Fitting a small helical binder to a nucleotidyltransferase domain

Greasy side chains and charged ones ask different things of a partner, and this site has both. On a nucleotidyltransferase domain-containing protein from Chloroflexota, a helix rich in aromatic and aliphatic residues lies beside loops and a strand bearing acidic groups. A binder has to cover nonpolar surface without stranding the polar atoms around it. Every structure and binding effect described here comes from computation, and none has been measured.

The target sequence: MLQQQTRREKHMKWLRHSLTRTSPILEDRLSRAKKTAHQVARLLKENYDVNRVRLFGSLLHPDQFHADSDVDLAVEGLTMANYWDALADVLFFDSEFIIDLVDPETCPSAIWDIVEREGVDL

The starting binder, 69 residues long: MRLKDRTRAQAAYLRARAMVRAGVPPTPESAREVAREVLGGDPRFYRRVYRLYQKVGMLEEAIEAIEAQ

Backbone model:
Amino acid sequence: MLQQQTRREKHMKWLRHSLTRTSPILEDRLSRAKKTAHQVARLLKENYDVNRVRLFGSLLHPDQFHADSDVDLAVEGLTMANYWDALADVLFFDSEFIIDLVDPETCPSAIWDIVEREGVDL
Amino acid sequence: MRLKDRTRAQAAYLRARAMVRAGVPPTPESAREVAREVLGGDPRFYRRVYRLYQKVGMLEEAIEAIEAQ
């Protein structure tokens, strides 16, 4: 295994353990991540007339949430004509969080099953 | 989204598309090259460009598969 990959794995493991032991700091970061998710959902609804935006992933499971967690959003009703413009707006949204956007047409079925089972409408 | 941010995002998209069509897959290294070239190497954008580049690669593969039918 490459030395750089091993160092990254140790760093991520340390971050996860540190965050689970510092719940008030985690709670504040989680709150800010959820606010960012709502802002991006509003952008998608207002600028791209999407049908539905859901939050899923680690923000719904505090024991899995850590300092490098992405904000995972699922969108429905995003046209292919608008796809790249919407993705750019979401990925370059000015925030401390990186947004990971999935849609039912291009997303692996296993991931979309999670969205359908656990996703929270925004 | 401000006009400058949209212009930077479009530049990253066009460059990522060119890289994919040239057979350069989305890796942390190739995404850093895209970010350096079109966004000035600001490390805050490396992961965002990587996500964009991955999406471009996935879509281009899907289009090719449909056209090959």

The binder has three helices. The third runs along the target's Trp84, Leu87, Leu91 and Phe92 and points basic side chains toward the neighbouring polar groups, while the first two supply further contacts. Every swap changes the binder, and each mutant is built from and compared with the template, meaning the best design so far.

In a phrase, what is the predicted binding consequence of L52Y with L59T? A large decline. In the template, the binder's Leu52 rests on the target's Trp84, Leu87 and Leu91, and Leu59 also touches Trp84. The mutant cannot be placed on the target with confidence. Tyrosine may crowd the first position and threonine may cover too little at the second, but their effects cannot be separated.

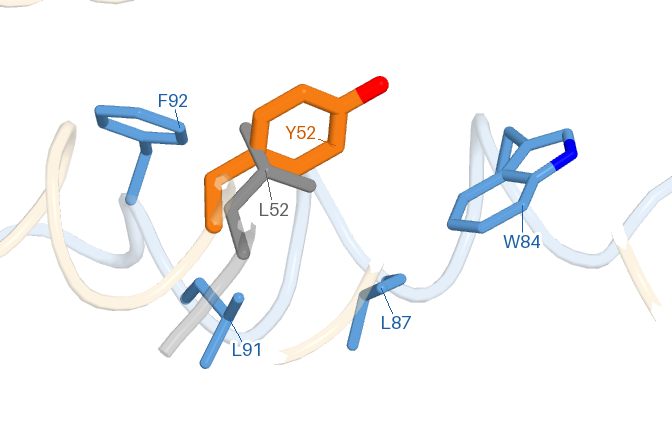
L52Y beside the target's Trp84, Leu87, Leu91 and Phe92, with the old side chain gray, the new one orange and target residues blue. Only one of the repeated predictions is pictured each time, with dashes for its possible hydrogen bonds; the description keeps to bonds found in a majority of the models.

How would Y13I change the binder's engagement with the target? It is predicted to strengthen it. Tyr13, on the binder's first helix, touches only the target's Trp84, whereas isoleucine reaches Ala88 too. A compact, branched side chain probably fits this stretch of helix more closely. Elsewhere the binder's Arg17 gains contact with Trp84, Leu52 with Phe92 and Ala62 with Thr106. This mutant becomes the template.

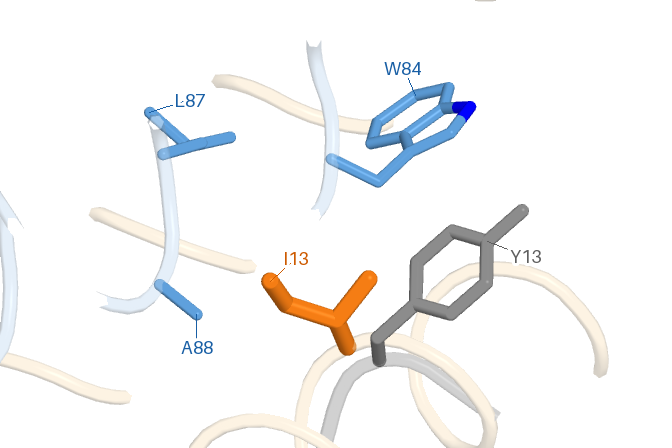
Y13I with the target's Trp84, Leu87 and Ala88.

Is the mutant with R17F and R51K better, worse or the same for binding? About the same, by prediction. Phe17 lies against the target's Trp84 as the arginine did. On the third helix, Lys51 keeps the salt bridge to the target's Asp70, adds one to Asp100 and touches Leu91 and Ile98. Those gains may be offset as the binder's Leu52 leaves Phe92 and Leu59 leaves Tyr83 and Thr106. Neither swap is kept.

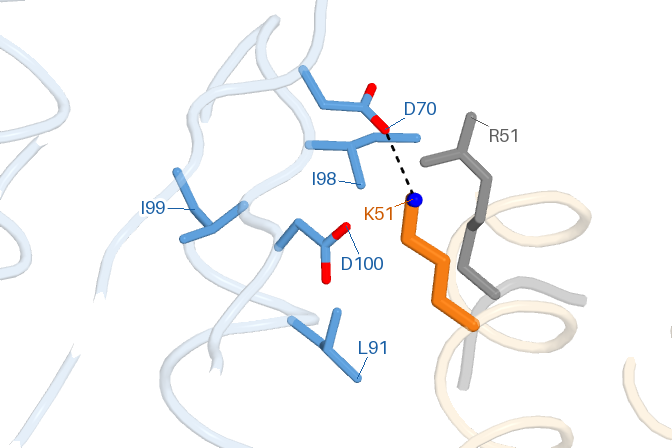
R51K among the target's Asp70, Leu91, Ile98, Ile99 and Asp100.

Does R17Y with L52A leave the binder better or worse off than the template? Neither; predicted binding looks about equal. Tyr17 makes no lasting contact in place of the arginine's with the target's Trp84. Ala52 keeps Phe92 but no longer reaches Leu87 or Leu91, and the binder's Phe45 and Arg48 also give up some contact. The contacts do not explain why these losses cost so little. The template stands.

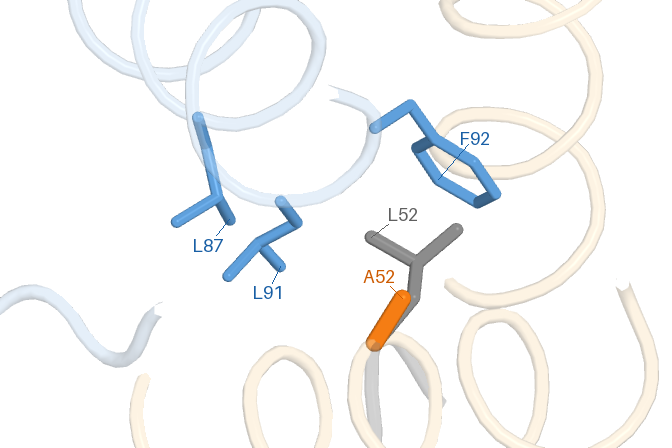
L52A facing the target's Leu87, Leu91 and Phe92.

Would M1F make a better binder, a worse one or an equivalent? Roughly an equivalent, in the model. Met1, in the loop that opens the binder, touches the target's Asp89 and Phe92, while phenylalanine settles on nothing. Chain ends are often mobile, and this one seems to contribute little. Methionine stays.

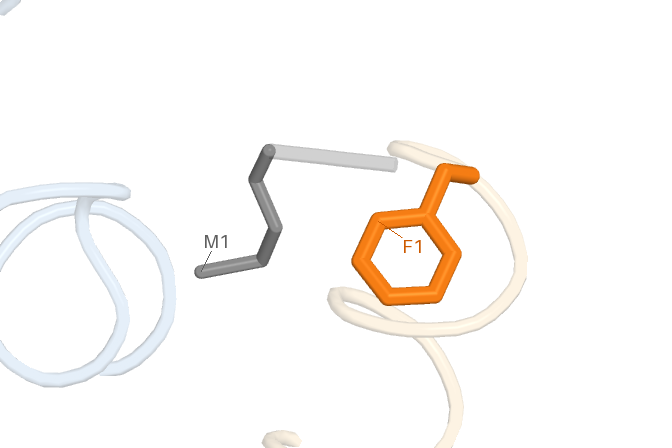
M1F, with the old binder laid onto the new pose and no target residue near enough to draw.

Say we put A9P and L59F into the binder: gain, loss or no real change? No real change is predicted. Proline on the first helix keeps alanine's contact with the target's Phe92 but drops Ala88. Phe59 retains Tyr83 and Trp84 while trading Thr106 for Met80, so there appears to be room for a ring here. Smaller gains and losses occur elsewhere, and the template is unchanged.

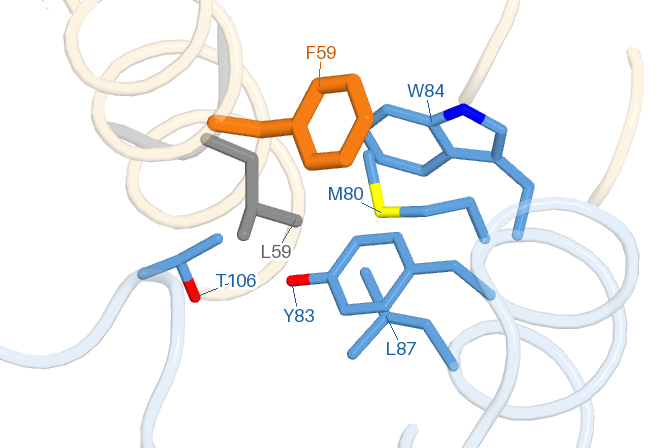
L59F near the target's Met80, Tyr83, Trp84, Leu87 and Thr106.

What is the predicted consequence of V49F with A62H? Decline. The binder's Val49 sits against the target's Phe92, yet the larger phenylalanine only grazes it, perhaps because the ring cannot fit the same space. His62 touches Thr106 as alanine did, bringing a polar ring but no new partner. Either swap could be responsible, and both are dropped.

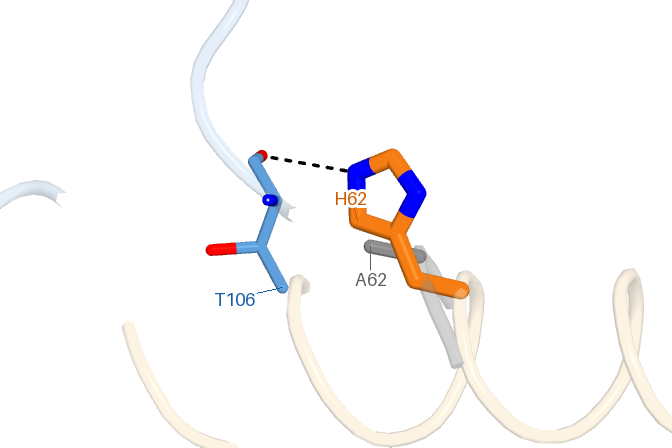
A62H next to the target's Thr106.

How would R48I with V56Q alter engagement? It is predicted to weaken it greatly. The binder's Arg48 hydrogen bonds to the backbone of the target's Leu91, Phe93, Ser95 and Phe97 and lies against Phe92 and Ile98. Isoleucine has no side-chain donors to do that job, and glutamine puts a polar amide where Val56 met Trp84. Both are plausible costs, though the mutant has no reliable modelled position to inspect.

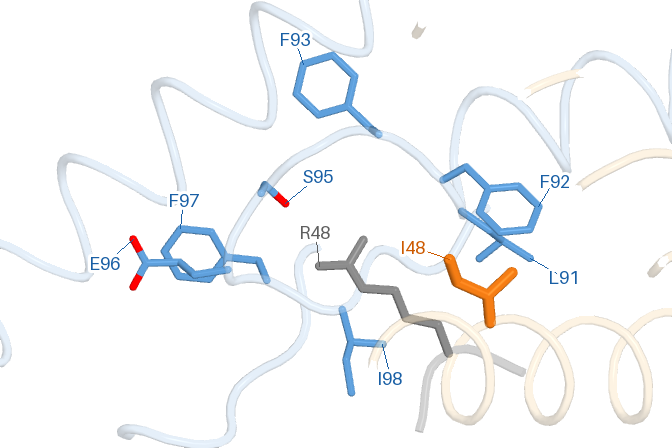
R48I with the target's Leu91, Phe92, Phe93, Ser95, Glu96, Phe97 and Ile98.

Is A9W with K55F better than the template, worse or the same? Much worse, the model predicts. The binder's Ala9 sits close against the target's Ala88 and Phe92, where tryptophan may not fit. Lys55 lays its carbon chain on Leu87 and hydrogen bonds to the backbone of Leu101, a bond the phenylalanine side chain cannot supply. No trustworthy complex emerges, so these explanations remain inferences.

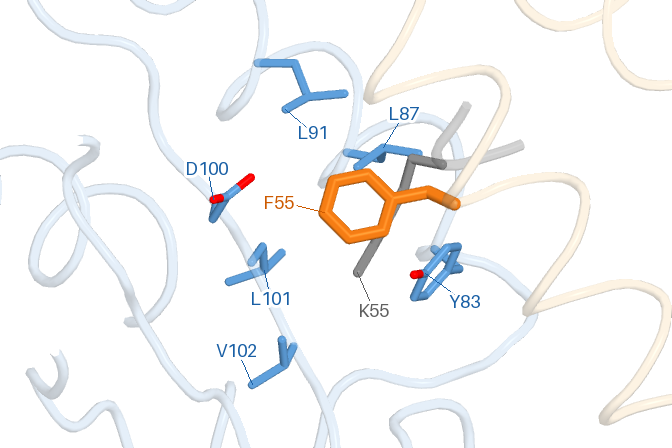
K55F amid the target's Tyr83, Leu87, Leu91, Asp100, Leu101 and Val102.

Do A9G and R51K together leave the binder binding better or worse? Better, by prediction. Gly9 only brushes the target's Ala88 and Phe92, but the binder's nearby Ala12 now meets Phe92, suggesting that the first helix settles differently. Lys51 adds a salt bridge to Asp100 alongside the one to Asp70, and touches Ile98. The binder's Met1 loses its contacts and Leu52 leaves Leu87. R51K brought no net gain when paired with R17F, which hints at a role for glycine without isolating it. Both swaps enter the template.

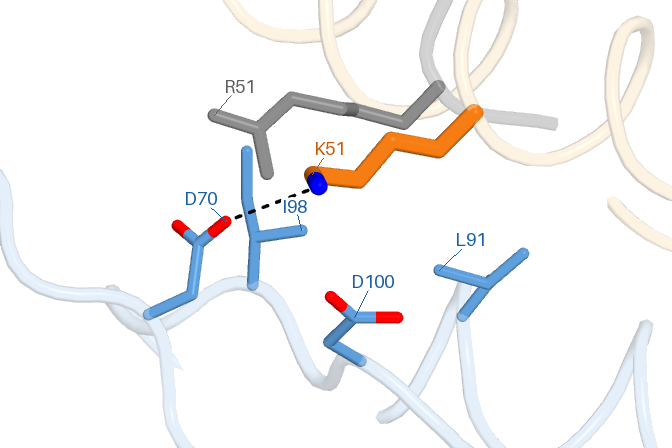
R51K with the target's Asp70, Leu91, Ile98 and Asp100.

Evaluate L39F with F45Y: better binder, worse binder or equivalent? A better binder is predicted. Position 39 on the binder's second helix and position 45 on its third both touch the target's Phe92, before and after. Now both are aromatic, which may enclose that ring more snugly. The binder's Val49 also gains contact with Phe92, Lys51 with Leu91 and Leu52 with Leu87. The pair is carried forward and shares the credit.

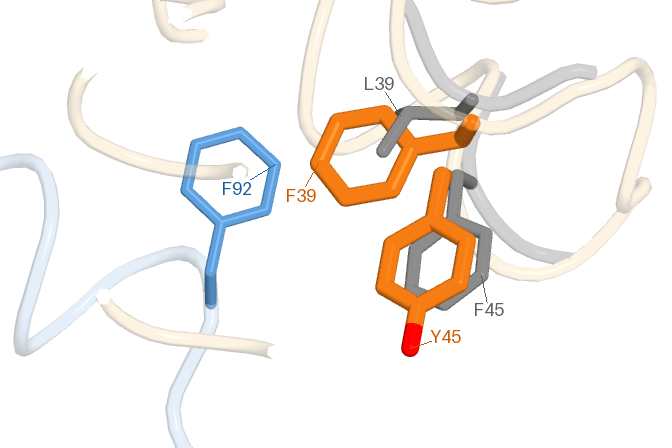
L39F and F45Y around the target's Phe92.

Suppose we add K51R and A62L: gain, loss or no real change? A predicted gain. Restoring arginine keeps the target's Asp70 and Leu91 but gives up Asp100 and Ile98. Leu62 reaches Thr106, which alanine no longer touches steadily in this template. Further along the binder, Ile63 gains Thr106, Ile66 gains Glu105, and Glu67 hydrogen bonds to the backbone of Ala81. Closer seating of this end of the helix may explain the gain, though neither swap is tested alone. Both join the template.

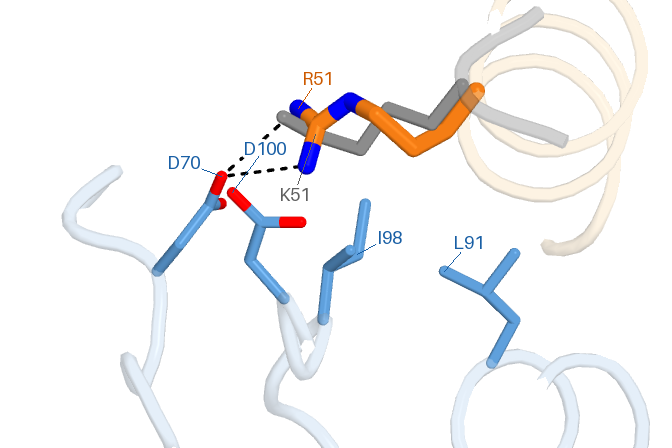
K51R beside the target's Asp70, Leu91, Ile98 and Asp100.

Briefly, what do L59V and I63L do to predicted binding? They cause a large decline. Val59 keeps the target's Tyr83 and Thr106 and adds Trp84. However, Ile63 nestles among Met80, Tyr83, Trp84 and Thr106, and leucine holds none of them steadily. The binder's Ile66 also leaves Met80 and Glu105. Leucine and isoleucine differ only in where they branch, so shape may matter greatly here. The template stays.

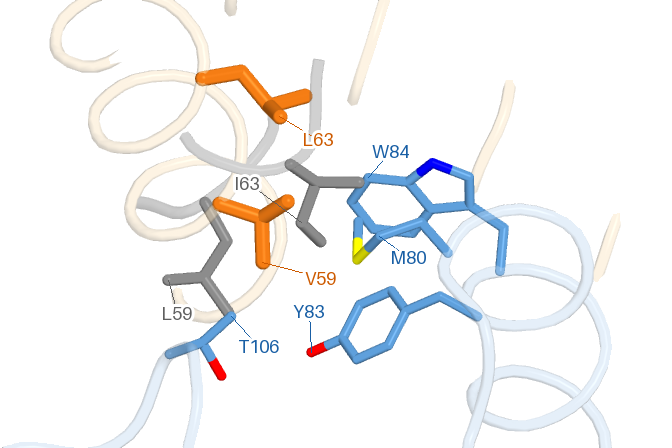
L59V and I63L against the target's Met80, Tyr83, Trp84 and Thr106.

How would K55Q with L59V affect engagement? It is expected to weaken it. Gln55 retains the contact with the target's Leu87 and the backbone bond to Leu101, and adds a hydrogen bond to Tyr83. Being neutral, it forfeits the salt bridge that Lys55 makes to Asp100 in this template. Val59 again adds Trp84, while the binder's Ile63 leaves Met80. The missing charge is a reasonable suspect, but valine appears in both this weaker mutant and the previous one. Neither swap is retained.

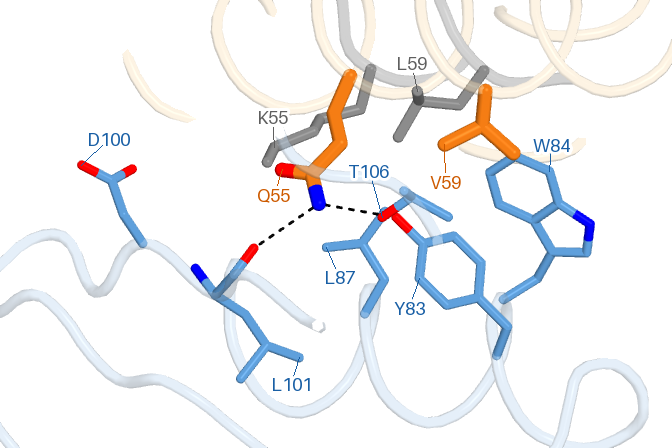
K55Q and L59V with the target's Tyr83, Trp84, Leu87, Asp100, Leu101 and Thr106.

Is the mutant with R2S and M19F better, worse or the same? Far worse, according to the prediction. Neither position, in the binder's opening loop and first helix, touches the target steadily before or after. Elsewhere, the binder's Arg48 loses its bond to the backbone of Phe97, Arg51 leaves Leu91 and Ile63 leaves Thr106. A change in the binder's own packing is possible, but the contacts do not account for so large a drop.

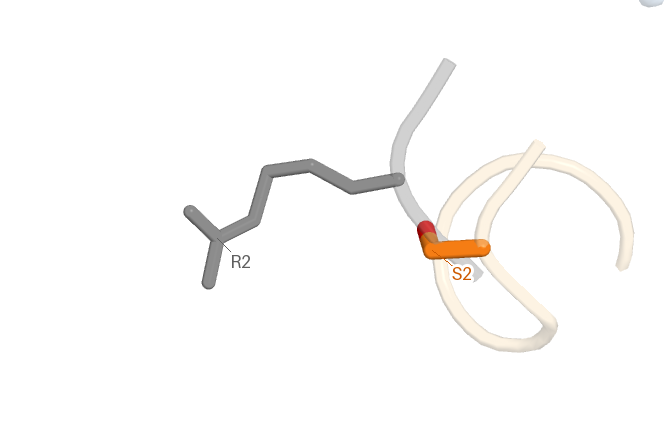
R2S, with no target residue close enough to be shown.

Would R51W with L52V leave binding better or worse than the template's? Much worse, as computed. Trp51 touches the target's Leu91 and Asp100 but cannot replace the salt bridge to Asp70. Val52 keeps Leu91 and Phe92 while losing Leu87. The binder's Arg6 also loses its salt bridge to Asp89, and Gln10 its hydrogen bond to Asp85. Since the still smaller alanine was tolerated at 52 in an earlier template, replacing the positive charge at 51 with a bulky ring seems the likelier cause.

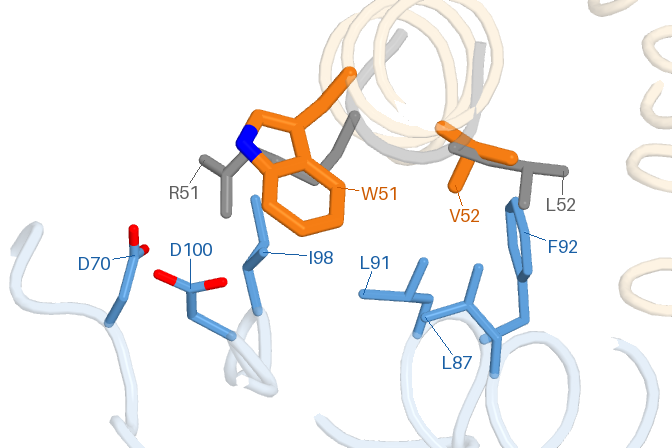
R51W and L52V among the target's Asp70, Leu87, Leu91, Phe92, Ile98 and Asp100.

Do K55M and I63Y give a better, worse or equivalent binder? A far worse one is predicted. Met55 preserves lysine's contact with the target's Leu87 but loses both the Asp100 salt bridge and the Leu101 backbone bond. Tyr63 touches Met80 alone, giving up Tyr83, Trp84 and Thr106, perhaps because its ring cannot enter the space isoleucine fills. Either loss could matter, and the template holds.

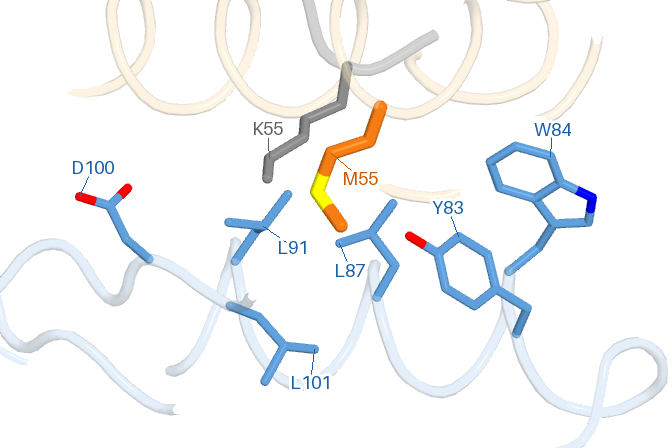
K55M near the target's Tyr83, Trp84, Leu87, Leu91, Asp100 and Leu101.

Say we introduce R48V with I63Y: gain, loss or no real change? A large predicted loss. Val48 touches only the target's Leu91, and all of arginine's hydrogen bonds to the target backbone disappear. Tyr63 again reaches just Met80. The neighbouring binder arginines loosen too, Arg47 leaving Ile98 and Arg51 leaving Leu91. The result fits the earlier declines involving each position, without showing which weighs more.

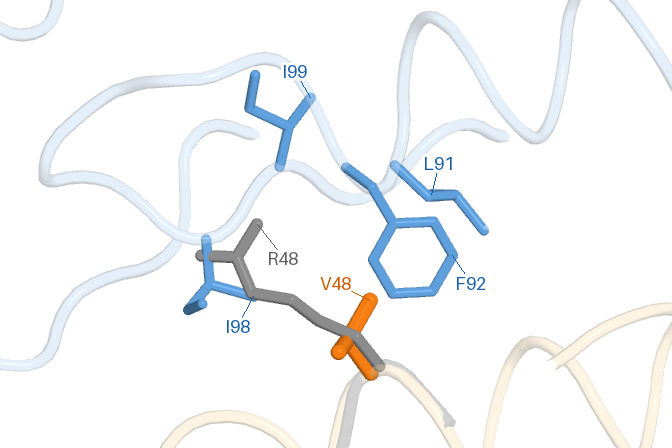
R48V with the target's Leu91, Phe92, Ile98 and Ile99, the old binder laid onto the new pose.

The best design overall is the template reached with K51R and A62L. It differs from the start by A9G, Y13I, L39F, F45Y and A62L, with position 51 back at arginine. Its interface is modelled with confidence, and its predicted binding is far better than the starting binder's.

The final sequence: MRLKDRTRGQAAILRARAMVRAGVPPTPESAREVAREVFGGDPRYYRRVYRLYQKVGMLEELIEAIEAQ

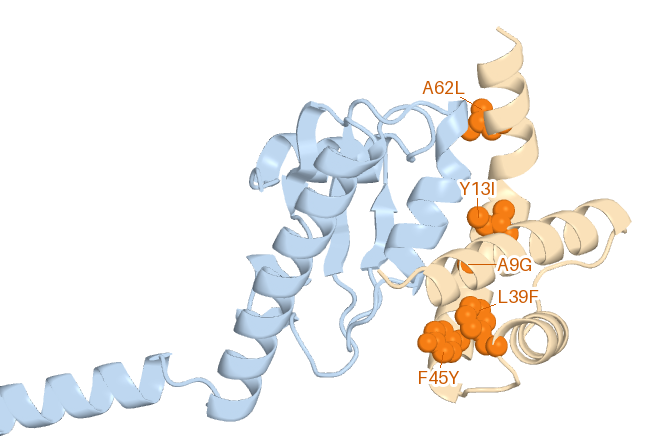
The whole final complex, with the target pale blue, the binder pale orange and side chains that differ from the start as orange spheres.

For this target, the predictions favor nonpolar side chains of well-matched shape along the exposed helix. Isoleucine at binder position 13, the only improvement isolated by a single swap, covers the target's Trp84 and Ala88. Aromatic residues at 39 and 45 join Val49 around Phe92, with a small residue nearby at 9. Leu52 and Val56 continue the nonpolar face, and Leu59, Leu62 and especially Ile63 fit the patch formed by the target's Met80, Tyr83, Trp84 and Thr106.

Beside that face, the predictions favor long, positively charged side chains on the binder: arginine at 48 for the target's backbone from Leu91 to Phe97, arginine or lysine at 51 for Asp70, and lysine at 55 for Asp100 and the Leu101 backbone. They argue against neutral replacements at those positions, against large rings at 9, 49, 52 and 63, and against leucine at 63 or valine at 59, although each of these warnings comes from paired swaps. Binder positions 1 and 17 appear forgiving, but the predicted loss with R2S and M19F cautions against assuming that residues away from the interface are free to change.